The target is the host cell attachment protein from Sphingopyxis sp. Root1497, or possibly one domain of it.

Target sequence: MQLPHGAHVAVADGERFVLFRNDGDAAIINLVDAVSPEVETSNRSGASPEVRDLDERGHAAGVAALLNKRVLDNDIEKLLIVADPHTLGVMRGHYHGELEKRLIGEIAKTLTNADTAQIEQAISAA

Starting minibinder sequence: SKEERLVALEIQLTQQIMGALIDLYEEEIREKPNPRFQKYAIEQLAENYEKLIALLKEREEVIKKNRQ

Predicted complex (target, then binder):
Amino acid sequence: MQLPHGAHVAVADGERFVLFRNDGDAAIINLVDAVSPEVETSNRSGASPEVRDLDERGHAAGVAALLNKRVLDNDIEKLLIVADPHTLGVMRGHYHGELEKRLIGEIAKTLTNADTAQIEQAISAA
Amino acid sequence: SKEERLVALEIQLTQQIMGALIDLYEEEIREKPNPRFQKYAIEQLAENYEKLIALLKEREEVIKKNRQ
């Protein structure tokens, strides 16, 4: 896909979140770190599948709430979300209407450990 | 029981979401107050509070069912 200049890219999974901004243009994406507020995470080693699922859902809801805040503060004008299908599913239940208006797409991939070049390539290929 | 455990986990999740909303609200008032976000955060807290009440009632019903 083409990503407009200044668009934000949120990359998340069940434990992590990173926010980027496209400093390039729609043809040549150049992601730079945006200031990423911390989102509370819980990773209880040895936890049951139900507790792990709760922690991941709590993290996903927290990420969505943070993105809602950034959109409502007019800090994010256009937003792309990149996350695994489970995290995306939870986040969708928490989108504010203003976030929905500014959402340009979703990519259902786990890219929180990818470098920026890999993330740029995934967006271009989408 | 599994049903009791799952309802208890849903209660915990609701509380986590309310905590996150409170933290974001506090951050907002310290940095740059925005009435649109403040309204959103308060409305979401109220909605989650209603959900928590409903879950507590569901927990009571599940516990009563399991006494049989």

All structures and changes in binding described here are computed predictions, not measurements.

What does Y40L, in the binder's second helix, do to the starting design? Predicted affinity is far lower. Y40 hydrogen-bonds to target N68 and lies against N68, L72 and H96, while the leucine design cannot be placed reliably on the target. Leucine has neither the broad ring nor the hydroxyl, and either loss could matter. The starting design remains the baseline, the best design so far.

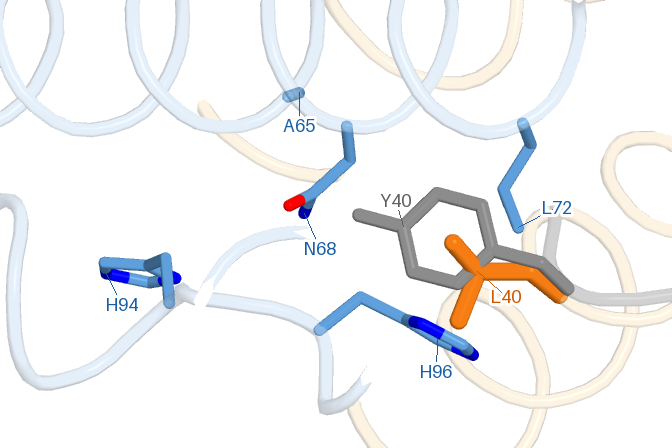
Binder Y40L near target N68, L72 and H96, with the old side chain in gray, the new one in orange and target residues in blue. These views use one predicted model apiece and draw its polar contacts as dashes; the text follows the consensus of the predictions, so the two can differ.

How does E28R, in the first helix, fare? It is predicted to destabilize the complex. Binder E28 rests against target K69 and forms a salt bridge with it, though it also lies near the like-charged D73. Arginine might suit D73, but the design has no dependable binding pose, possibly because K69 repels the new positive charge.

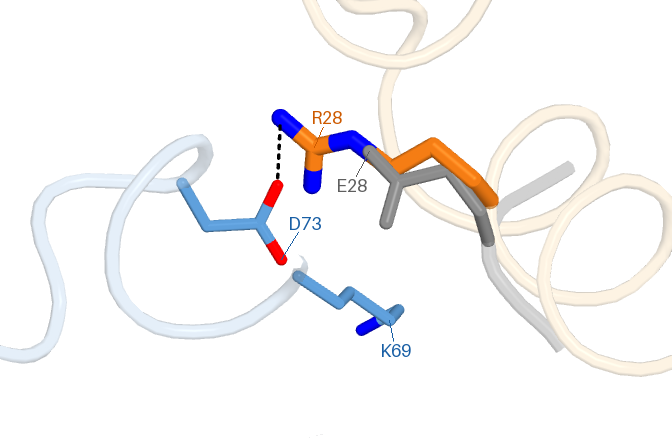
Binder E28R with target K69 and D73.

What happens with L24T, also in the first helix? Predicted affinity drops sharply. Binder L24 nestles against target A65, L66 and K69, a largely nonpolar surface if the lysine's carbon chain is included. With threonine, the binder's position becomes uncertain. A shorter, partly polar side chain probably covers this patch poorly.

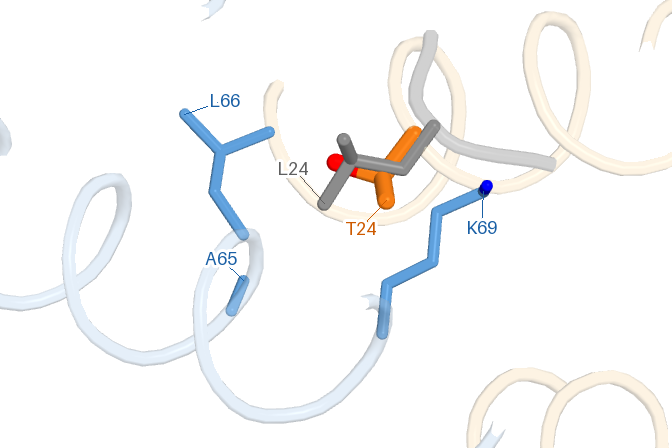
Binder L24T with target A65, L66 and K69.

What follows from putting a ring into the first helix with L13F? The substitution is predicted to destabilize the complex. Binder L13 sits against target L54 and R57, and no trustworthy pose emerges with phenylalanine. Both side chains are hydrophobic, so the likely difficulty is fitting a larger, rigid group into the leucine's space.

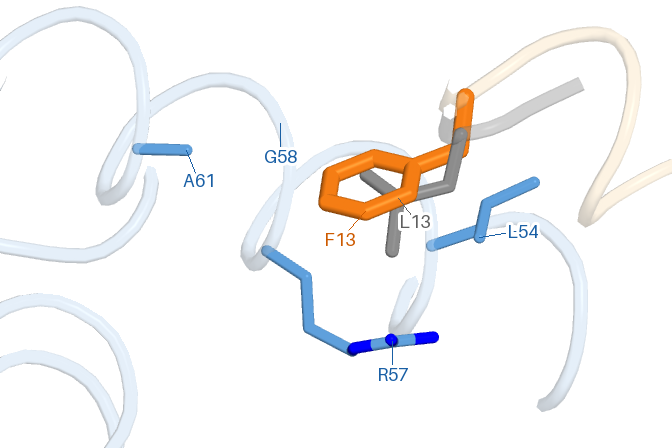
Binder L13F with target L54, R57, G58 and A61.

What is the effect of E50K in the binder's second helix? Predicted affinity is higher. Neither the glutamate nor the lysine keeps a lasting contact with the target, so contacts do not explain the gain. A change in overall charge or in the binder's own stability could contribute. The E50K design becomes the baseline.

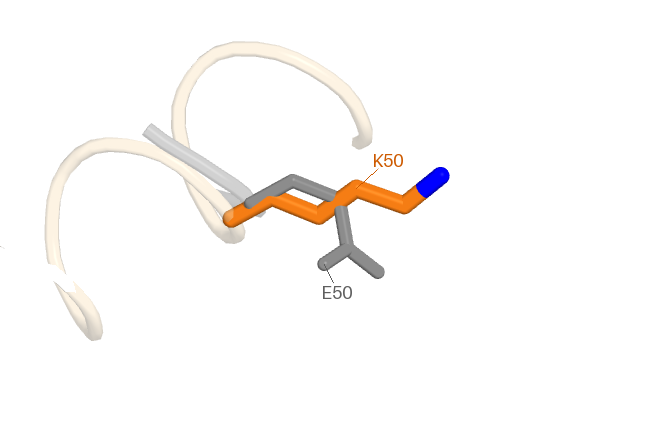
Binder E50K, with no target residue close enough to draw.

How does L24V compare with this baseline? Its predicted affinity is lower. Valine still meets target A65 and L66 but no longer reaches K69. Elsewhere, binder K32 gains contact with target D73 and binder D23 leaves the like-charged target E40, but binder E10 loses its salt bridge to R57 and binder Y40 loses touch with L72. Leucine's length seems to matter, and threonine's larger setback suggests that polarity adds a further cost.

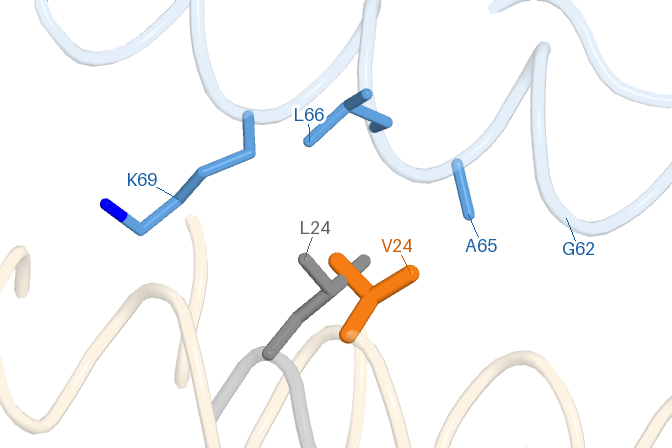
Binder L24V with target G62, A65, L66 and K69.

What does an acid in the second helix, F37E, do? It is predicted to destabilize the complex severely. The ring of binder F37 lies against target K69 and L72. Glutamate could in principle pair with K69, yet the design finds no reliable pose. It probably gives up hydrophobic contact with L72 while bringing negative charge close to target D73.

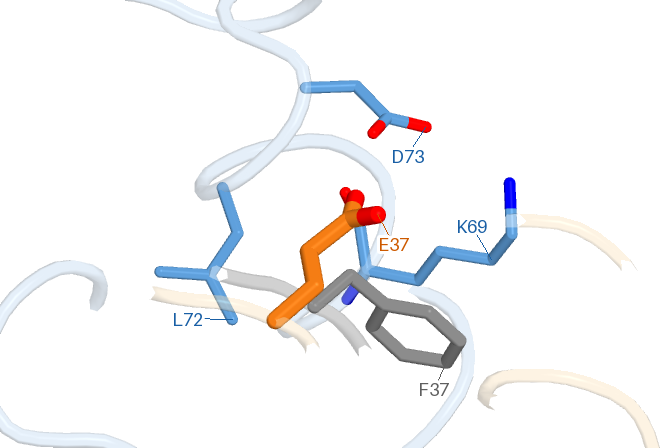
Binder F37E with target K69, L72 and D73.

And what of L13D? Predicted affinity is much lower. Leucine's contacts with target L54 and R57 give way to an uncertain pose, even though aspartate might pair with the arginine. Aspartate is short, costly to bury and poor at forming helices. Taken with L13F, this suggests a site that needs both nonpolar character and the right size.

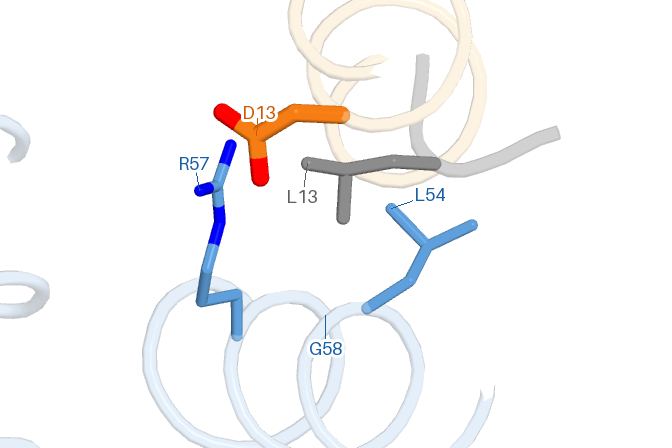
Binder L13D with target L54, R57 and G58.

How does the neighboring substitution Q12W turn out? The complex is predicted to be far less stable. Binder Q12 leans on target L54, and a large aromatic group might seem a way to extend that contact. The tryptophan design, however, cannot be positioned with any certainty. Its bulk may interfere with the way the first helix sits.

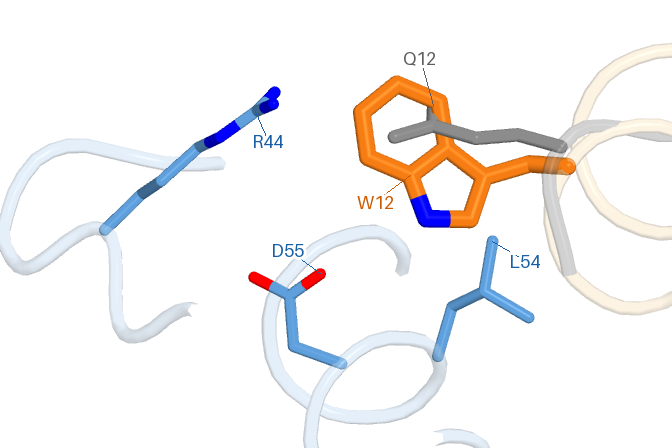
Binder Q12W with target R44, L54 and D55.

What comes of Q16R, one helical turn further along? It is predicted to stabilize the complex. Binder Q16 only grazes target S42, L54, D55 and G58. Arginine rests on G58 and forms a salt bridge with D55, although it also approaches the positive target R44. Binder D23 moves away from the like-charged target E40 as well. The gain plausibly comes from a larger side chain engaging a patch that glutamine scarcely reaches. The baseline now carries E50K and Q16R.

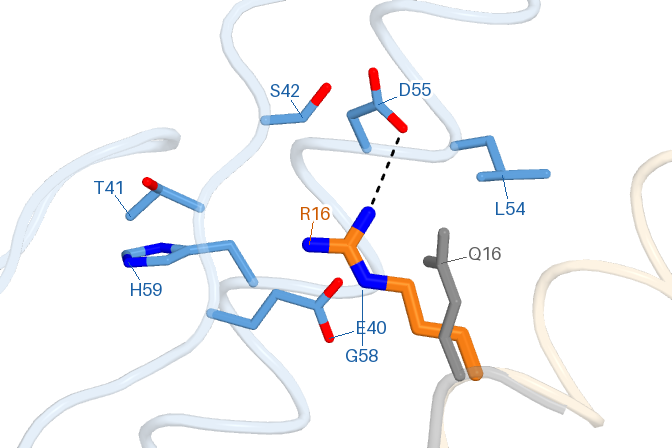
Binder Q16R with target E40, S42, D55 and G58.

What does R36Y, in the second helix, do to that baseline? Predicted affinity is lower. Binder R36 touches target L72 and forms a salt bridge with E98, despite the positive R102 nearby. Tyrosine holds no persistent contact with the target. Arginine's flexible chain and charged tip appear to serve L72 and E98 together in a way the ring cannot.

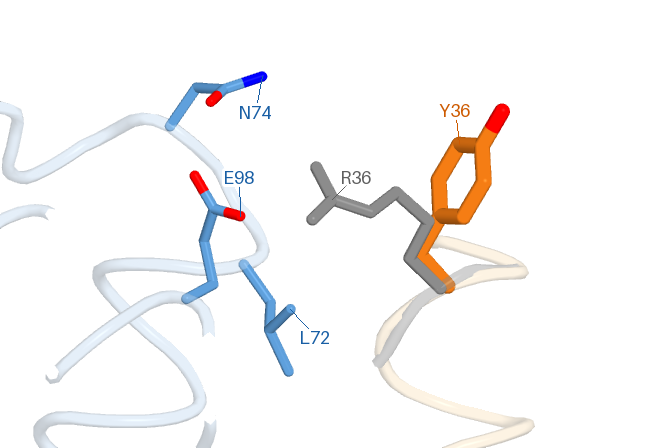
Binder R36Y with target L72, N74 and E98.

How does lysine fare in E28K? The substitution is predicted to destabilize the complex greatly. As with arginine, a design lacking the glutamate that pairs with target K69 has no well-defined pose. Both results suggest that positive charge is unwelcome beside K69, whatever attraction target D73 might offer.

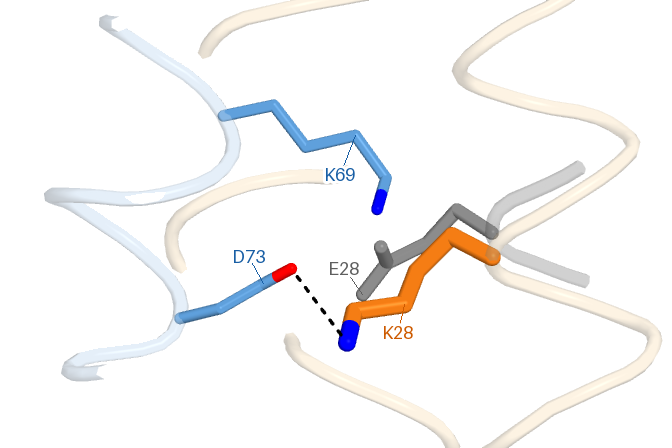
Binder E28K with target K69 and D73.

What about E28D at the same position? Predicted affinity is higher. The shorter aspartate gives up both the packing and the salt bridge with target K69, and it stays near the like-charged D73. These contacts do not account for the improvement, but they indicate that the salt bridge is dispensable. The earlier setbacks here may therefore owe more to adding a long, positive side chain than to breaking that pair. E28D joins E50K and Q16R in the baseline.

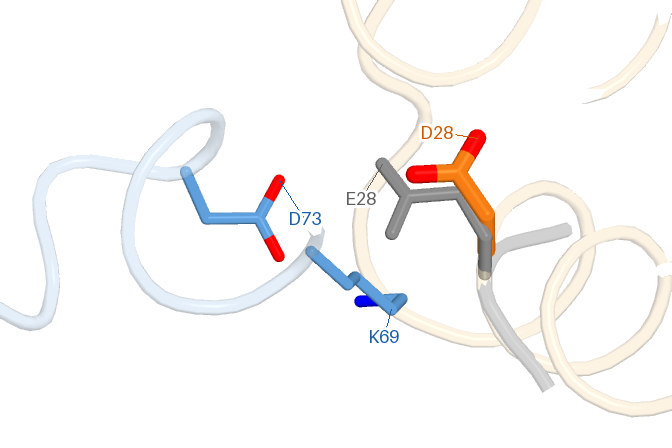
Binder E28D with target K69 and D73.

What happens when F37K places a base in the second helix? The complex is predicted to be less stable. Lysine trades the ring's contacts with target K69 and L72 for packing and a salt bridge with D73, and the binder shifts. Binder E4 gains a hydrogen bond to target S48, A8 meets V51, and Q12 hydrogen-bonds to the backbone of L54. Meanwhile binder L9 leaves target E50, L13 leaves L54, and E10 loses its salt bridge to R57. With either charge at position 37 faring worse, the hydrophobic ring probably helps seat the whole binder.

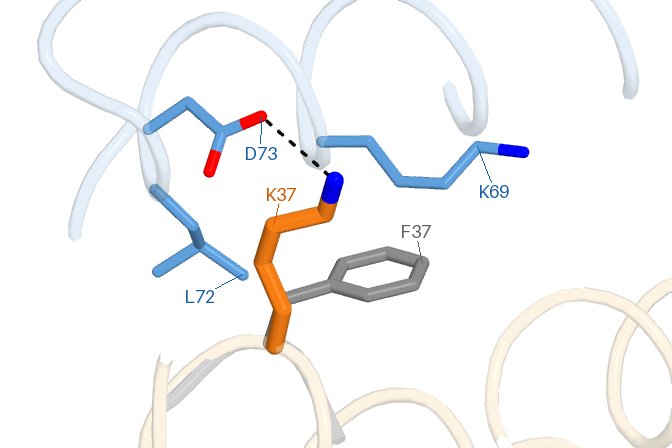
Binder F37K with target K69, L72 and D73.

How does Q12I affect the design? Predicted affinity falls steeply. In this baseline, binder Q12 only brushes target L54. Isoleucine makes firmer contact, but the binder moves: its E4 now touches target V51, R5 touches L54 and Q15 touches E40. The contacts of binder L9 with target E50, E10 with R57 and L13 with L54 all disappear. As tryptophan also suggests, hydrophobic bulk at position 12 seems to disturb the helix's placement.

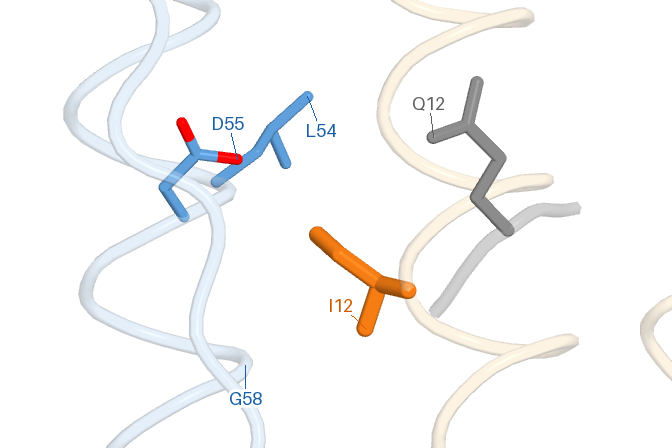
Binder Q12I with target L54, D55 and G58, with the old binder laid onto the new pose.

What is the result of L6E, near the start of the first helix? It is predicted to destabilize the complex. Binder L6 lies against the target's E50, whereas glutamate keeps no regular contact there. Binder R5 gains a salt bridge with that same target residue, but this apparently does not compensate. Lost packing and repulsion between the acids are both plausible causes.

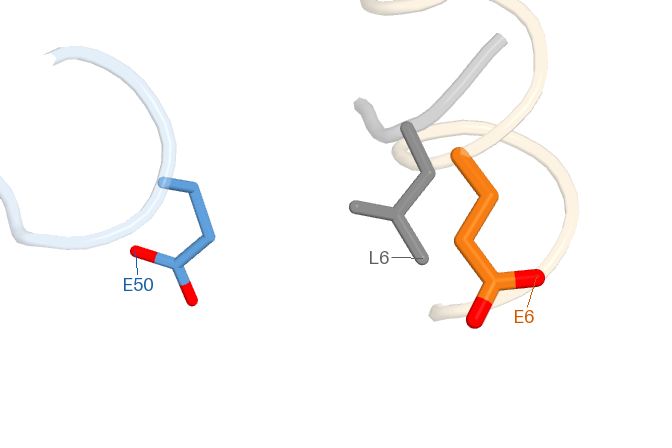
Binder L6E with target E50.

What does R16Y change? Predicted affinity is essentially unchanged. In the baseline, binder R16 hydrogen-bonds to target S42 and the backbone of E40, forms a salt bridge with D55 and rests on G58. Tyrosine keeps only the E40 and G58 contacts. Those shared contacts may thus matter more than the charge, or the ring may make up for what is lost. The baseline keeps its arginine.

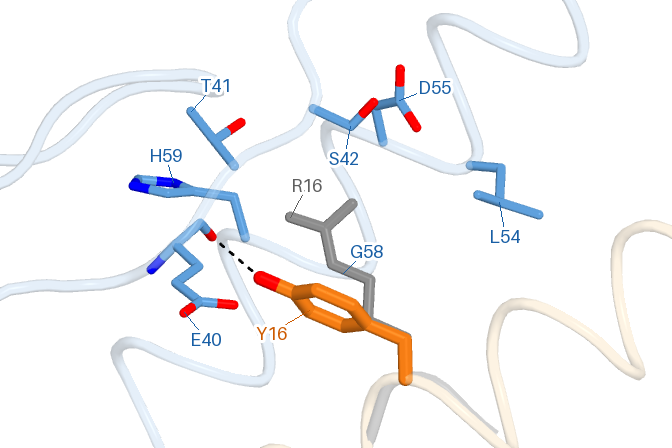
Binder R16Y with target E40, S42, D55 and G58.

The best design overall combines Q16R, E28D and E50K. Its predicted affinity is far higher than the starting design's, and its interface is modelled with confidence.

Final sequence: SKEERLVALEIQLTQRIMGALIDLYEEDIREKPNPRFQKYAIEQLAENYKKLIALLKEREEVIKKNRQ

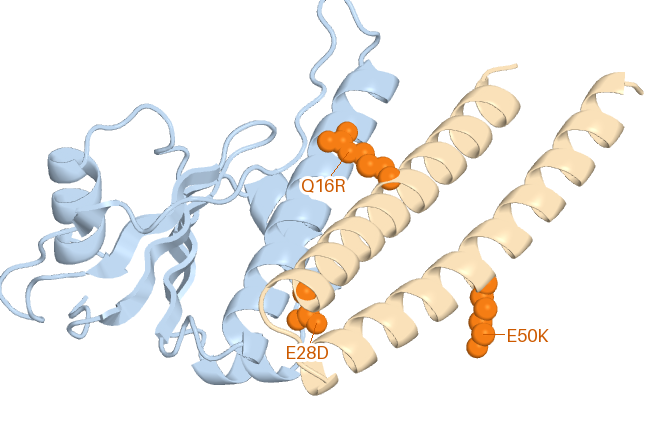
The whole final complex, with the target in pale blue, the binder in pale orange and the side chains that differ from the start as orange spheres.

For this target, the predictions favor leucines along the binder's first helix: L6 against target E50, L13 against L54 and R57, and L24 across A65, L66 and K69. Position 16 suits a large side chain, arginine or tyrosine, that covers target G58 and hydrogen-bonds to the E40 backbone. In the second helix, they favor the rings of F37 and Y40 around target L72, with Y40 also hydrogen-bonding to N68 and R36 pairing with E98. Binder L9, E10, I17 and N34 also contact the target, but no substitution tests them. Aspartate is preferred at binder position 28 and lysine at 50, for reasons the contacts leave open.

The predictions argue against positive charge at binder position 28, either charge at 37, an acid at 6 or 13, and hydrophobic bulk at 12. They also disfavor a ring at 13 or 36, a shorter side chain at 24, and leucine at 40. A new local contact is a poor trade when it dislodges the first helix from target L54 and R57.